# Reshaping a nanobody against a DUF4847 protein

The target is a DUF4847 domain-containing protein from Bacteroidaceae; the sequence here may be just one domain of it.

Target sequence: MKTIYKYLLIILLFPLIGGCNNEDDIIQILVGKTWKLSYIADESSPTKMYDFWGGNDTARKKSMDALGNTSTYTLVFEGTDLNGVVGGSISGYVTTTNISGKWNANKENSQLTTSDIKANSDGDKYIGTAFITGITNAESYKGSDENNLYIHYKVGQRSYFLAFTPQKSTK

Starting nanobody: QVQLQESGGGLVQPGGSLRLSCAASGDMVFPLKMGWYRQSPGKQRELVATITSAGNTDHVYSVKGRFTISRENAKNAWYLQMNSLKPEDTGVYYCHARFAYGRSSWGQGTQVTVSS

Computed backbone of the complex, before any changes:
């Protein structure tokens, strides 16, 4: 009879242990760094830059050169964790314009949402438009950690993500 | 899946230089991190250098000051400039691309031989 209770206790512990990961500390993930956009992908093709250019190779090369500049397509998060409700301000830079707004997160489901996103222009009509749309339509930070930020968003029925890496301080 | 192809390997004397290239084929991507690894005979593959999409580079101690990782966005290509080569740098050099969610691709490797 005692052996059965030991196995039941072990079974009950597994669900409790398996719920924790780095995503639960969204403040340590987001705050205190500048996030540089690496690429934007359709979730069904997560290793490819999504084709915003439709065969226009000249426009694609120009967009990709701008994306390669470490000063472009950046985000900065400021905020606090108040009893599991997390939020604050978001700011960023595209190629010729700044972005500003607010963000909120829910640690329990990796939810990330934004509000009051403002930009004077898209910077360019390809990656710039997609970047602003992705931040505006943000739904989740699932899979993110201190070195990899993924912002998931939707346009119609299609799911995308923005993928970022942090800039290291030189000082 | 992204395909990677290395080039620029060869035979060189001690103190010489080589430049390795890694080109991605298929659609354009910016991996979150690119790396060069090497494998000497009888040893495990080891990291040499990395560069992130944010431009941050890291080099292992044994190659600092001699090797420089870089990238050329317009060509979707990455490089390892190897100067002051030593016999201990002999091995097969692999490029490695890291994408979202731990997905990655390896190149086929290019032989570097440092011998008199």
């Amino acid at each position: 009879m005692k052996t059965i209770y030991k196995y039941l206790l072990i079974i009950l512990l597994f669900p409790l242990i398996g719920g924790c990961n780095n995503e639960d500390d969204i403040i340590q993930i987001l705050v205190g760094k500048t996030w540089k956009l690496s690429y934007i992908a359709d979730e069904s093709s997560p290793t490819k830059m999504y084709d915003f250019w439709g065969g226009n190779d000249t426009a694609r090369k120009k967009s990709m050169d701008a994306l390669g500049n470490t000063s472009t397509y950046t985000l900065v998060f400021e905020g606090t964790d108040l009893n599991g409700v997390v939020g604050g301000s978001i700011s960023g830079y595209v190629t010729t314009t700044n972005i500003s707004g607010k963000w909120n997160a829910n640690k329990e489901n990796s939810q990330l949402t934004t509000s009051d996103i403002k930009a004077n222009s898209d910077g360019d009509k390809y990656i710039g438009t997609a970047f602003i749309t992705g931040i505006t339509n943000a739904e989740s930070y699932k899979g993110s950690d201190e070195n990899n930020l993924y912002i998931h968003y939707k346009v119609g029925q299609r799911s995308y993500f923005l993928a970022f890496t942090p800039q290291k301080s030189t000082k | 899946q992204v395909q990677l192809q290395e080039s620029g390997g060869g035979l060189v004397q001690p103190g010489g230089s080589l430049r390795l290239s890694c080109a991605a084929s298929g659609d354009m991507v910016f991996p979150l991190k690119m790396g060069w690894y090497r494998q000497s005979p009888g040893k495990q593959r080891e990291l040499v250098a990395t560069i992130t999409s944010a431009g941050n580079t890291d080099h292992v101690y044994s190659v600092k000051g001699r090797f420089t990782i870089s990238r050329e966005n317009a060509k979707n290509a990455w490089y390892l400039q190897m100067n002051s080569l030593k016999p201990e740098d002999t091995g097969v050099y692999y490029c490695h691309a890291r994408f979202a969610y731990g997905r990655s691709s390896w190149g086929q490797g290019t032989q570097v031989t440092v011998s008199s």

The site spans target strands carrying S38, Y39, Y150, F161 and T165, a helical patch around M64 and L67, and neighbouring loops. Numbering is sequential along each chain, not an antibody scheme.

All structures and binding effects here are predicted, not measured. Each candidate is built on the current lead, initially the starting nanobody, and compared with it.

## D27->Y and L32->S

Q: In the binder's CDR1, D27 forms a salt bridge with target K48, and L32 packs against target Y39, Y150, A163 and T165. What do D27->Y and L32->S do?

A: The candidate ranks far worse. Y27 still meets target K48, without the charge pairing, while S32 only grazes the surface. Binder A54 also loses its backbone hydrogen bond to target T165. Serine probably leaves leucine's space underfilled, though either replacement could contribute.

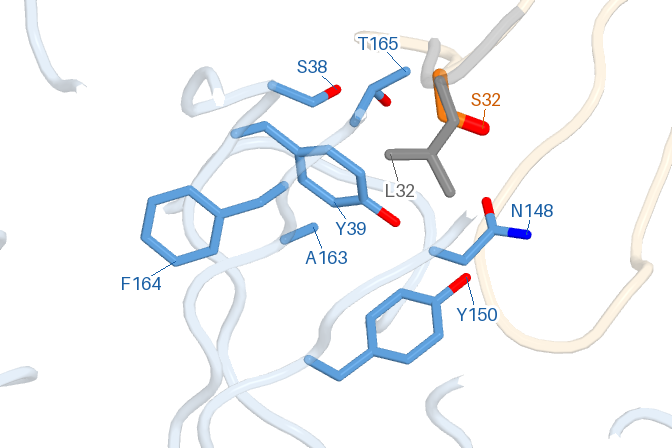
L32->S near target Y39, Y150 and T165, with the old side chain gray, the new one orange and target residues blue. Throughout, dashed lines are the polar contacts of just the one model drawn; the text follows the consensus of the predictions, so the two can differ.

## L32->H, F99->L and A100->I

Q: Binder L32 sits beside target Y39 and Y150. In CDR3, F99 touches target T47, while A100 rests on target Y150 and F161 and hydrogen-bonds through its backbone to Y39. How do L32->H, F99->L and A100->I fare?

A: They are predicted to be very harmful, and no reliable binding arrangement emerges. Histidine's polarity or isoleucine's branching may disturb the fit against the target's aromatic rings.

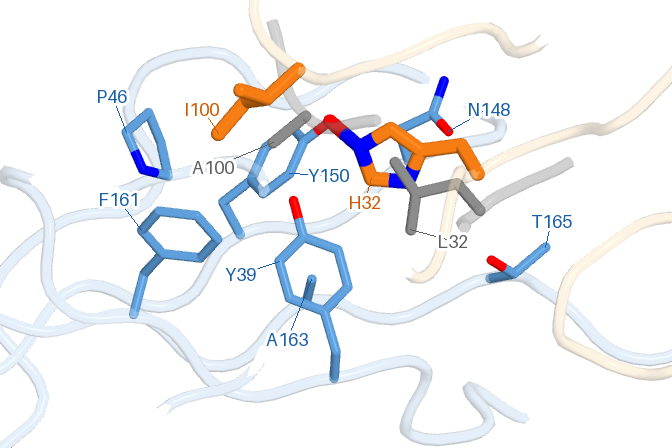
L32->H and A100->I near target Y39, Y150 and F161.

## V29->L and D58->K

Q: Binder V29, in CDR1, just brushes target T47, and D58, in CDR2, has no lasting contact. What follows from V29->L and D58->K?

A: This pair ranks lower. L29 skims target T47 and K48, and K58 finds no steady partner. The contacts do not explain the drop.

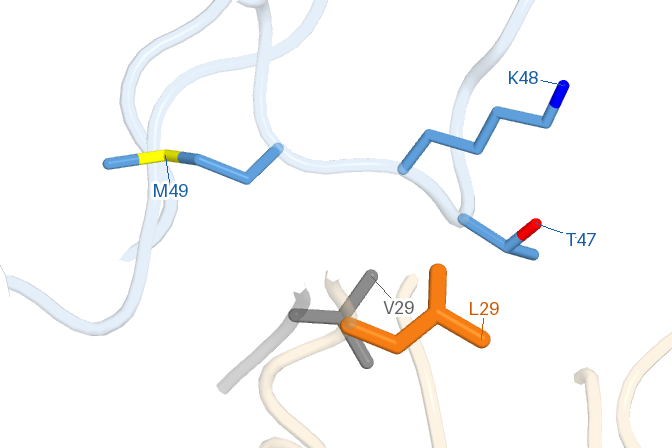
V29->L beside target T47, K48 and M49.

## S53->E and A54->M

Q: In the binder's CDR2, S53 touches target S38 and hydrogen-bonds to T165. A54 lies against target K36 and Q167, its backbone also bonding to T165. How about S53->E and A54->M?

A: The result ranks far lower. E53 hydrogen-bonds to target S38 and T165, and M54 reaches target K36 and T70. But the nanobody shifts, and CDR1 loses contacts with target M64 and L67. The longer side chains may push it out of place.

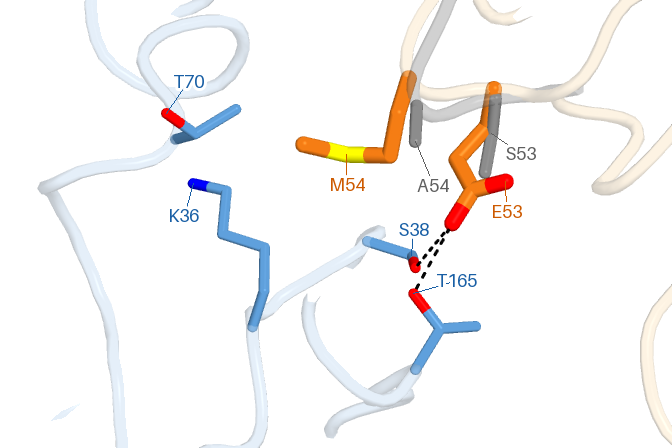
S53->E and A54->M near target K36, S38, T70 and T165, with the old binder laid onto the new pose.

## L32->Q and F99->N

Q: Binder L32 packs against target Y39 and Y150, and F99 against target T47. What happens with the amides of L32->Q and F99->N?

A: The prediction is strongly harmful, with the nanobody's placement left uncertain. Burying an amide costs energy unless it finds hydrogen-bond partners, which may be the difficulty here.

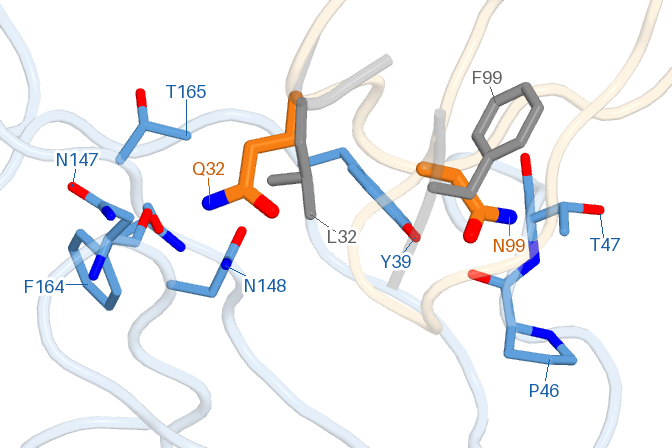
L32->Q and F99->N near target Y39, T47 and T165, with the variant laid onto the earlier pose.

## A100->L and Y101->R

Q: Binder A100 and Y101 both lie against target Y150 and F161. Y101 also hydrogen-bonds to target H152 and, through its backbone, to Y150. Where do A100->L and Y101->R rank?

A: Far below the current lead, with no dependable pose. Leucine may crowd alanine's space, and flexible, charged arginine may be a poor substitute for tyrosine's ring.

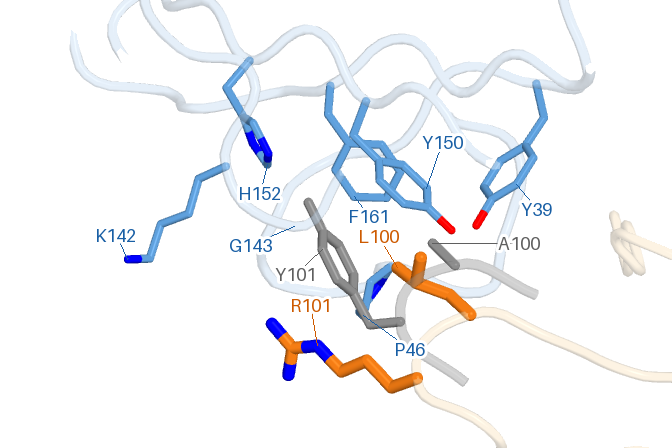
A100->L and Y101->R near target Y150, H152 and F161.

## M28->F, A54->G and N56->S

Q: Binder M28, in CDR1, touches target R60 and M64 and shares a backbone hydrogen bond with M49. In CDR2, A54 meets target K36 and Q167, and N56 bonds to the backbone of target P166 and K168. What comes of M28->F, A54->G and N56->S?

A: Together they are predicted to be harmless, ranking about level, and the lead stays. F28 packs against target W53 and R60, G54 keeps the backbone bond to target T165, and S56 hardly reaches target K168. The lost contacts may be dispensable, or offset by the new ring.

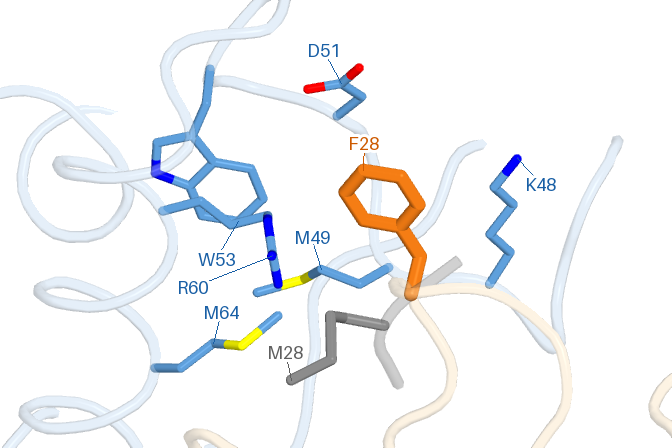
M28->F near target M49, W53, R60 and M64.

## S53->L and Y101->N

Q: Binder S53 hydrogen-bonds to target T165, while Y101 engages target Y150, H152 and F161. What is the effect of S53->L and Y101->N?

A: This candidate ranks much worse and cannot be placed with confidence. Asparagine offers far less packing surface than tyrosine, a plausible cause, although losing serine's hydroxyl may also matter.

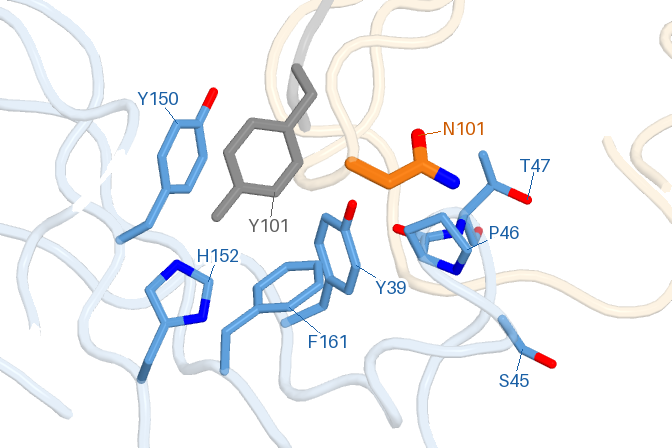
Y101->N near target Y150, H152 and F161, with the variant laid onto the earlier pose.

## F30->S, L32->Y and A100->S

Q: Binder F30, in CDR1, covers target M64 and L67, its backbone bonding to S38. Binder L32 and A100 both touch target Y150. How do F30->S, L32->Y and A100->S perform?

A: The trio is predicted to be very harmful, and the model settles on no clear pose. Serine probably cannot cover the greasy helical patch, and tyrosine may not fit where leucine does.

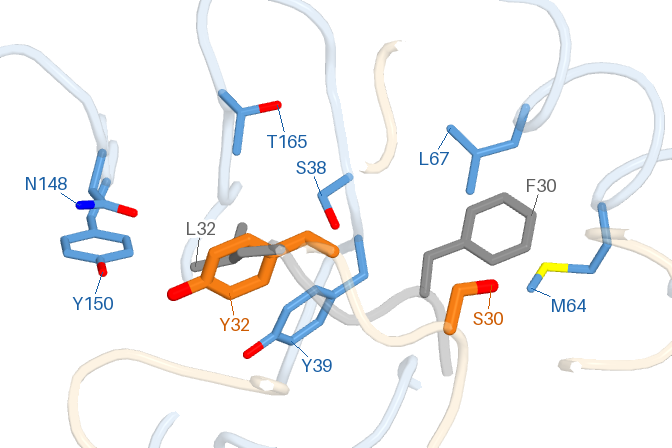
F30->S and L32->Y near target Y39, M64, L67 and Y150, with the variant laid onto the earlier pose.

## F30->S and L32->W

Q: Binder F30 rests on target M64 and L67, and L32 on the target strands around Y39. What if F30->S comes with L32->W?

A: The ranking falls far lower, again without a trustworthy pose. Extra bulk at 32 does not seem to compensate for less at 30, and may itself be an obstacle.

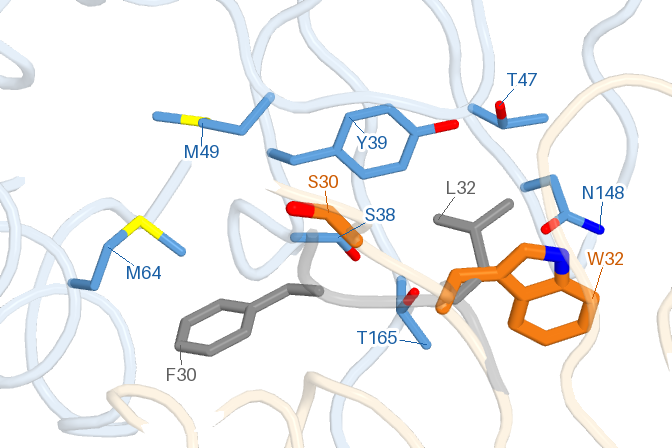
F30->S and L32->W near target S38, Y39, M64 and T165.

## F30->Y, F99->I and Y101->L

Q: The binder's F30, F99 and Y101 rings meet target M64, T47 and Y150, respectively. What do F30->Y, F99->I and Y101->L bring?

A: A far worse rank, and an unresolved binding position. Both CDR3 replacements remain hydrophobic, so flat shape or Y101's hydroxyl may matter, though the change at 30 cannot be excluded.

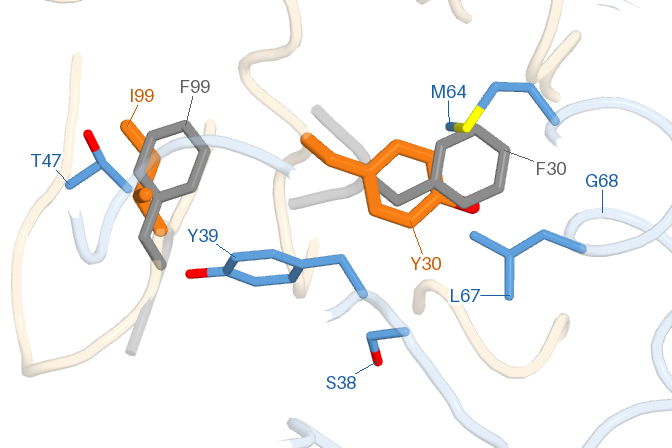
F30->Y and F99->I near target Y39, T47, M64 and L67.

## V29->Q, F30->L and S53->Y

Q: Binder V29 grazes target T47, F30 covers target M64 and L67, and S53 sits by target S38 and T165. How do V29->Q, F30->L and S53->Y compare?

A: They rank about the same and are not carried forward. Q29 hydrogen-bonds to target T47, L30 meets target Y39 and M64, and Y53 moves onto target M64, L67 and G68. Tyrosine seems to take over some of F30's coverage, perhaps offsetting lost bonds to target T165.

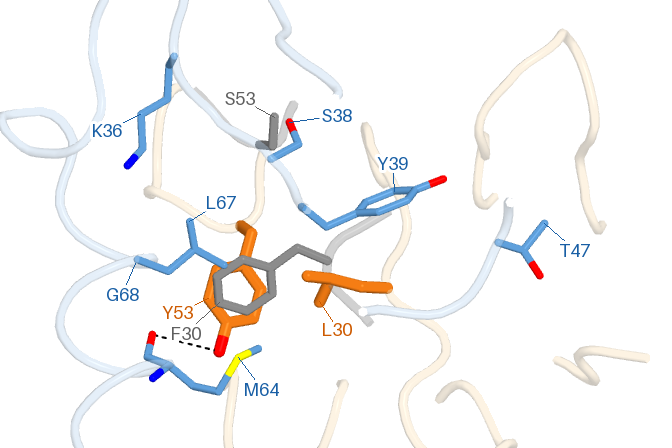
F30->L and S53->Y near target Y39, M64, L67 and G68.

## F30->W and S53->N

Q: Binder F30 touches target M64 and L67, and S53 bonds to target T165. What about the larger side chains of F30->W and S53->N?

A: The pair is predicted to be harmless, with no clear gain, so the lead is unchanged. W30 keeps the helical patch, adds target Y39 and bonds to the S38 backbone; N53 also bonds to target S38. Binder L32 loses target Y150 and T165, so gains and losses may cancel.

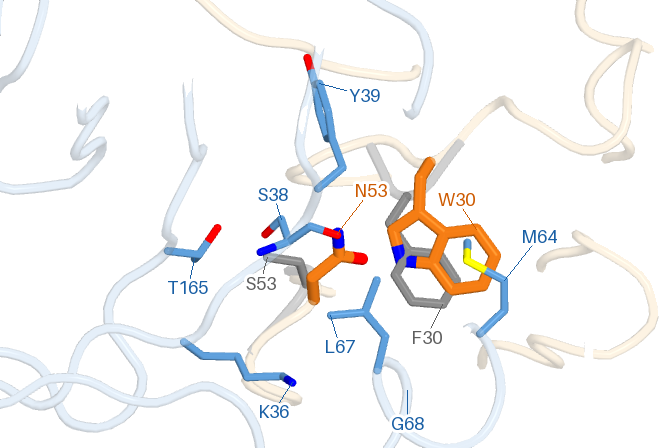
F30->W and S53->N near target S38, Y39, M64 and L67.

## M28->F and F30->M

Q: Binder M28 touches target M49, R60 and M64, and F30 touches target M64 and L67. What happens when they trade side chains, M28->F and F30->M?

A: The swap ranks better and becomes the current lead. F28 packs against target R60. M30 lies on target S38 and L67, keeping the backbone bond to S38, while binder L32 exchanges target Y39 for S38. Flexible methionine may fit more easily, but the contacts give no clear explanation, and neither replacement is tested alone.

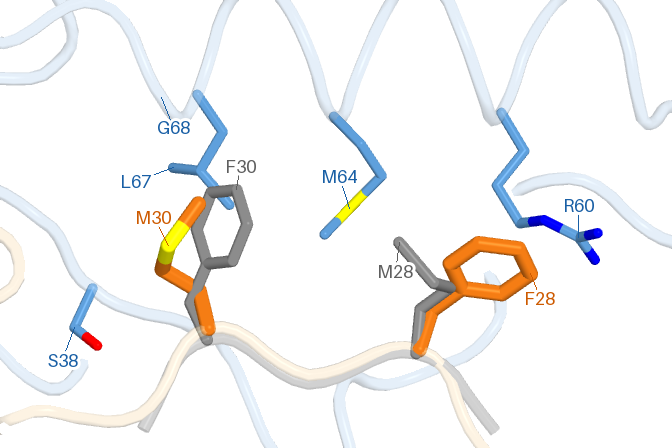
M28->F and F30->M near target S38, R60, M64 and L67.

## L32->N, S53->F and A100->D

Q: In the new lead, L32 touches target S38, Y150, A163 and T165, S53 bonds to target T165, and A100 rests on target Y150 and F161. Where do L32->N, S53->F and A100->D land?

A: Far lower, with no convincing docked arrangement. An amide and a negative charge are probably costly to bury against these aromatic rings; phenylalanine's role is unclear.

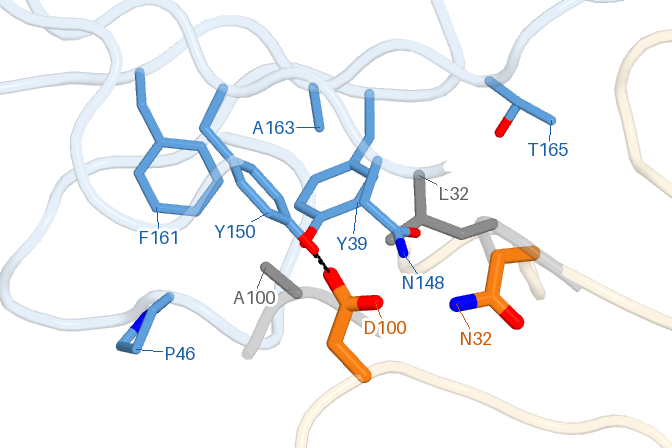
L32->N and A100->D near target Y39, Y150 and F161.

## L32->V, A54->P and D58->L

Q: Binder L32 reaches target Y150 and A163, A54's backbone bonds to target T165, and D58 has no steady partner. What do L32->V, A54->P and D58->L yield?

A: They are predicted to be very harmful. V32 packs only on target Y39, P54 touches target K36 and T165 without the hydrogen bond, and L58 stays unengaged. Binder M30 loses its bond to target S38. Valine may be too short, and proline has no backbone NH to donate.

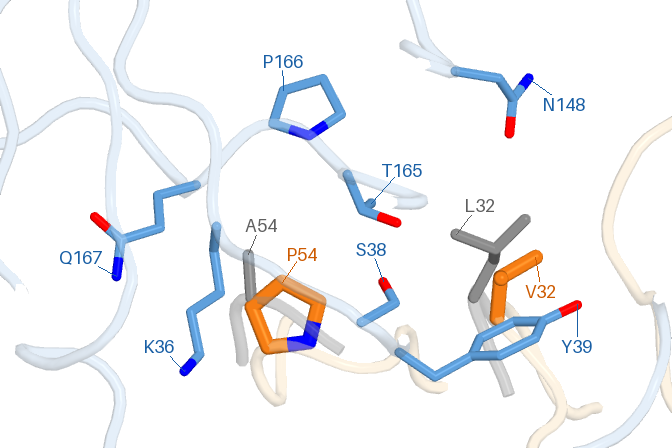
L32->V and A54->P near target K36, Y39 and T165.

## S53->Y, A54->T and F99->W

Q: Binder S53 and A54 both bond to target T165, and F99 now touches target Y39 and T47. How does the lead respond to S53->Y, A54->T and F99->W?

A: It ranks far worse. Y53 packs on target K36 and S38, T54 bonds to the target P166 backbone, and W99 keeps the old partners. The bonds to target T165 disappear, as do binder D27's salt bridge and M30's bond to target S38. Since S53->Y was tolerated earlier, its companions or the changed CDR1 may be responsible.

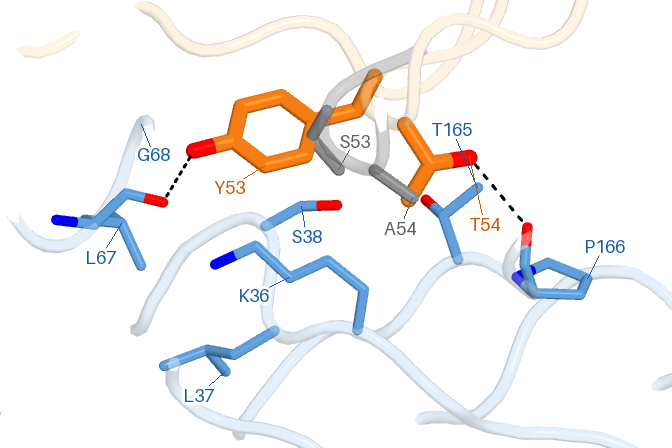
S53->Y and A54->T near target K36, S38, T165 and P166.

## K33->R, R98->D and R103->F

Q: Binder K33, in CDR1, has no steady contact. In CDR3, R98 hydrogen-bonds to target N148, and R103 lies against target P46 and T47. What is the verdict on K33->R, R98->D and R103->F?

A: The set is predicted to be helpful and becomes the current lead. R33 hydrogen-bonds to target N148 and the N147 backbone, D98 makes no lasting contact, and F103 keeps target P46 and T47. Binder Y101 gains packing on target H152, while D27 leaves target K48. R33 appears to inherit R98's role, and a ring may suit the proline surface, but the credit cannot be divided.

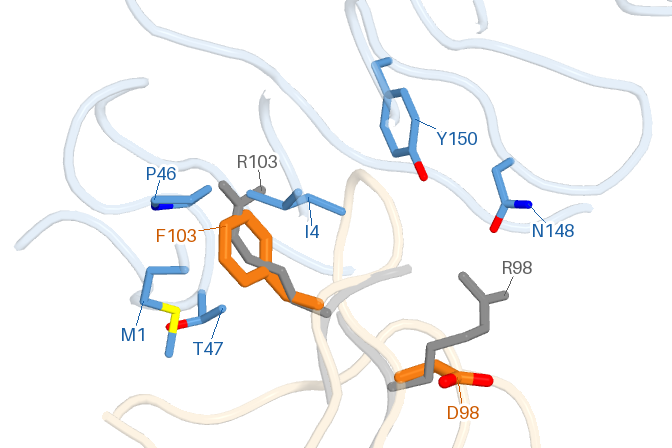
R98->D and R103->F near target P46, T47 and N148.

## The resulting nanobody

The best design carries M28->F, F30->M, K33->R, R98->D and R103->F, and ranks far better than the start.

Final sequence: QVQLQESGGGLVQPGGSLRLSCAASGDFVMPLRMGWYRQSPGKQRELVATITSAGNTDHVYSVKGRFTISRENAKNAWYLQMNSLKPEDTGVYYCHADFAYGFSSWGQGTQVTVSS

In its confidently predicted interface, binder D27 forms a salt bridge with target R60, and F28 packs against target M49, W53, R60 and M64. Framework residues R71 and N73 bond to the target G68 backbone.

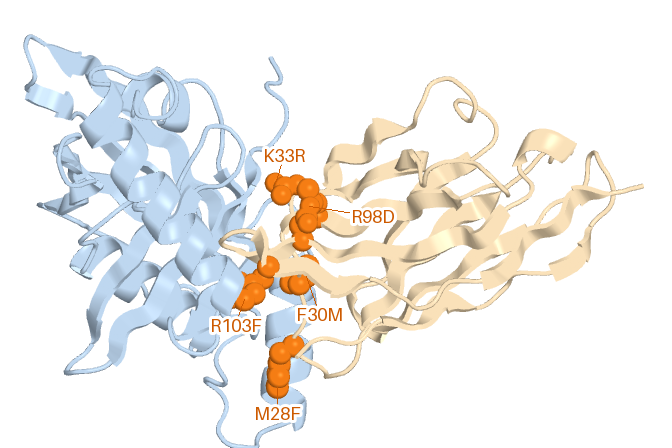
The final complex, with the target pale blue, the binder pale orange and side chains that differ from the start as orange spheres.

## What this target wants

The predictions favor a core of binder L32, A100 and Y101 against the target strands: a medium hydrophobe, a small nonpolar residue and an aromatic ring with a hydroxyl. F99 lies alongside, on target Y39 and T47. Every candidate altering any of these ranks far worse, though always with multiple replacements.

Around that core, they favor phenylalanine at binder 28 and a sizeable hydrophobe, such as methionine, at 30 for the target's helical patch. Arginine at 33, accompanied by D98, reaches target N147 and N148, while phenylalanine at 103 covers target P46 and T47. Position 54 appears best kept small; 53 tolerates more, depending on its companions.

They disfavor polar or resized side chains at 32 and 100, losing the rings at 99 and 101, serine at 30, and bulk or proline at 54.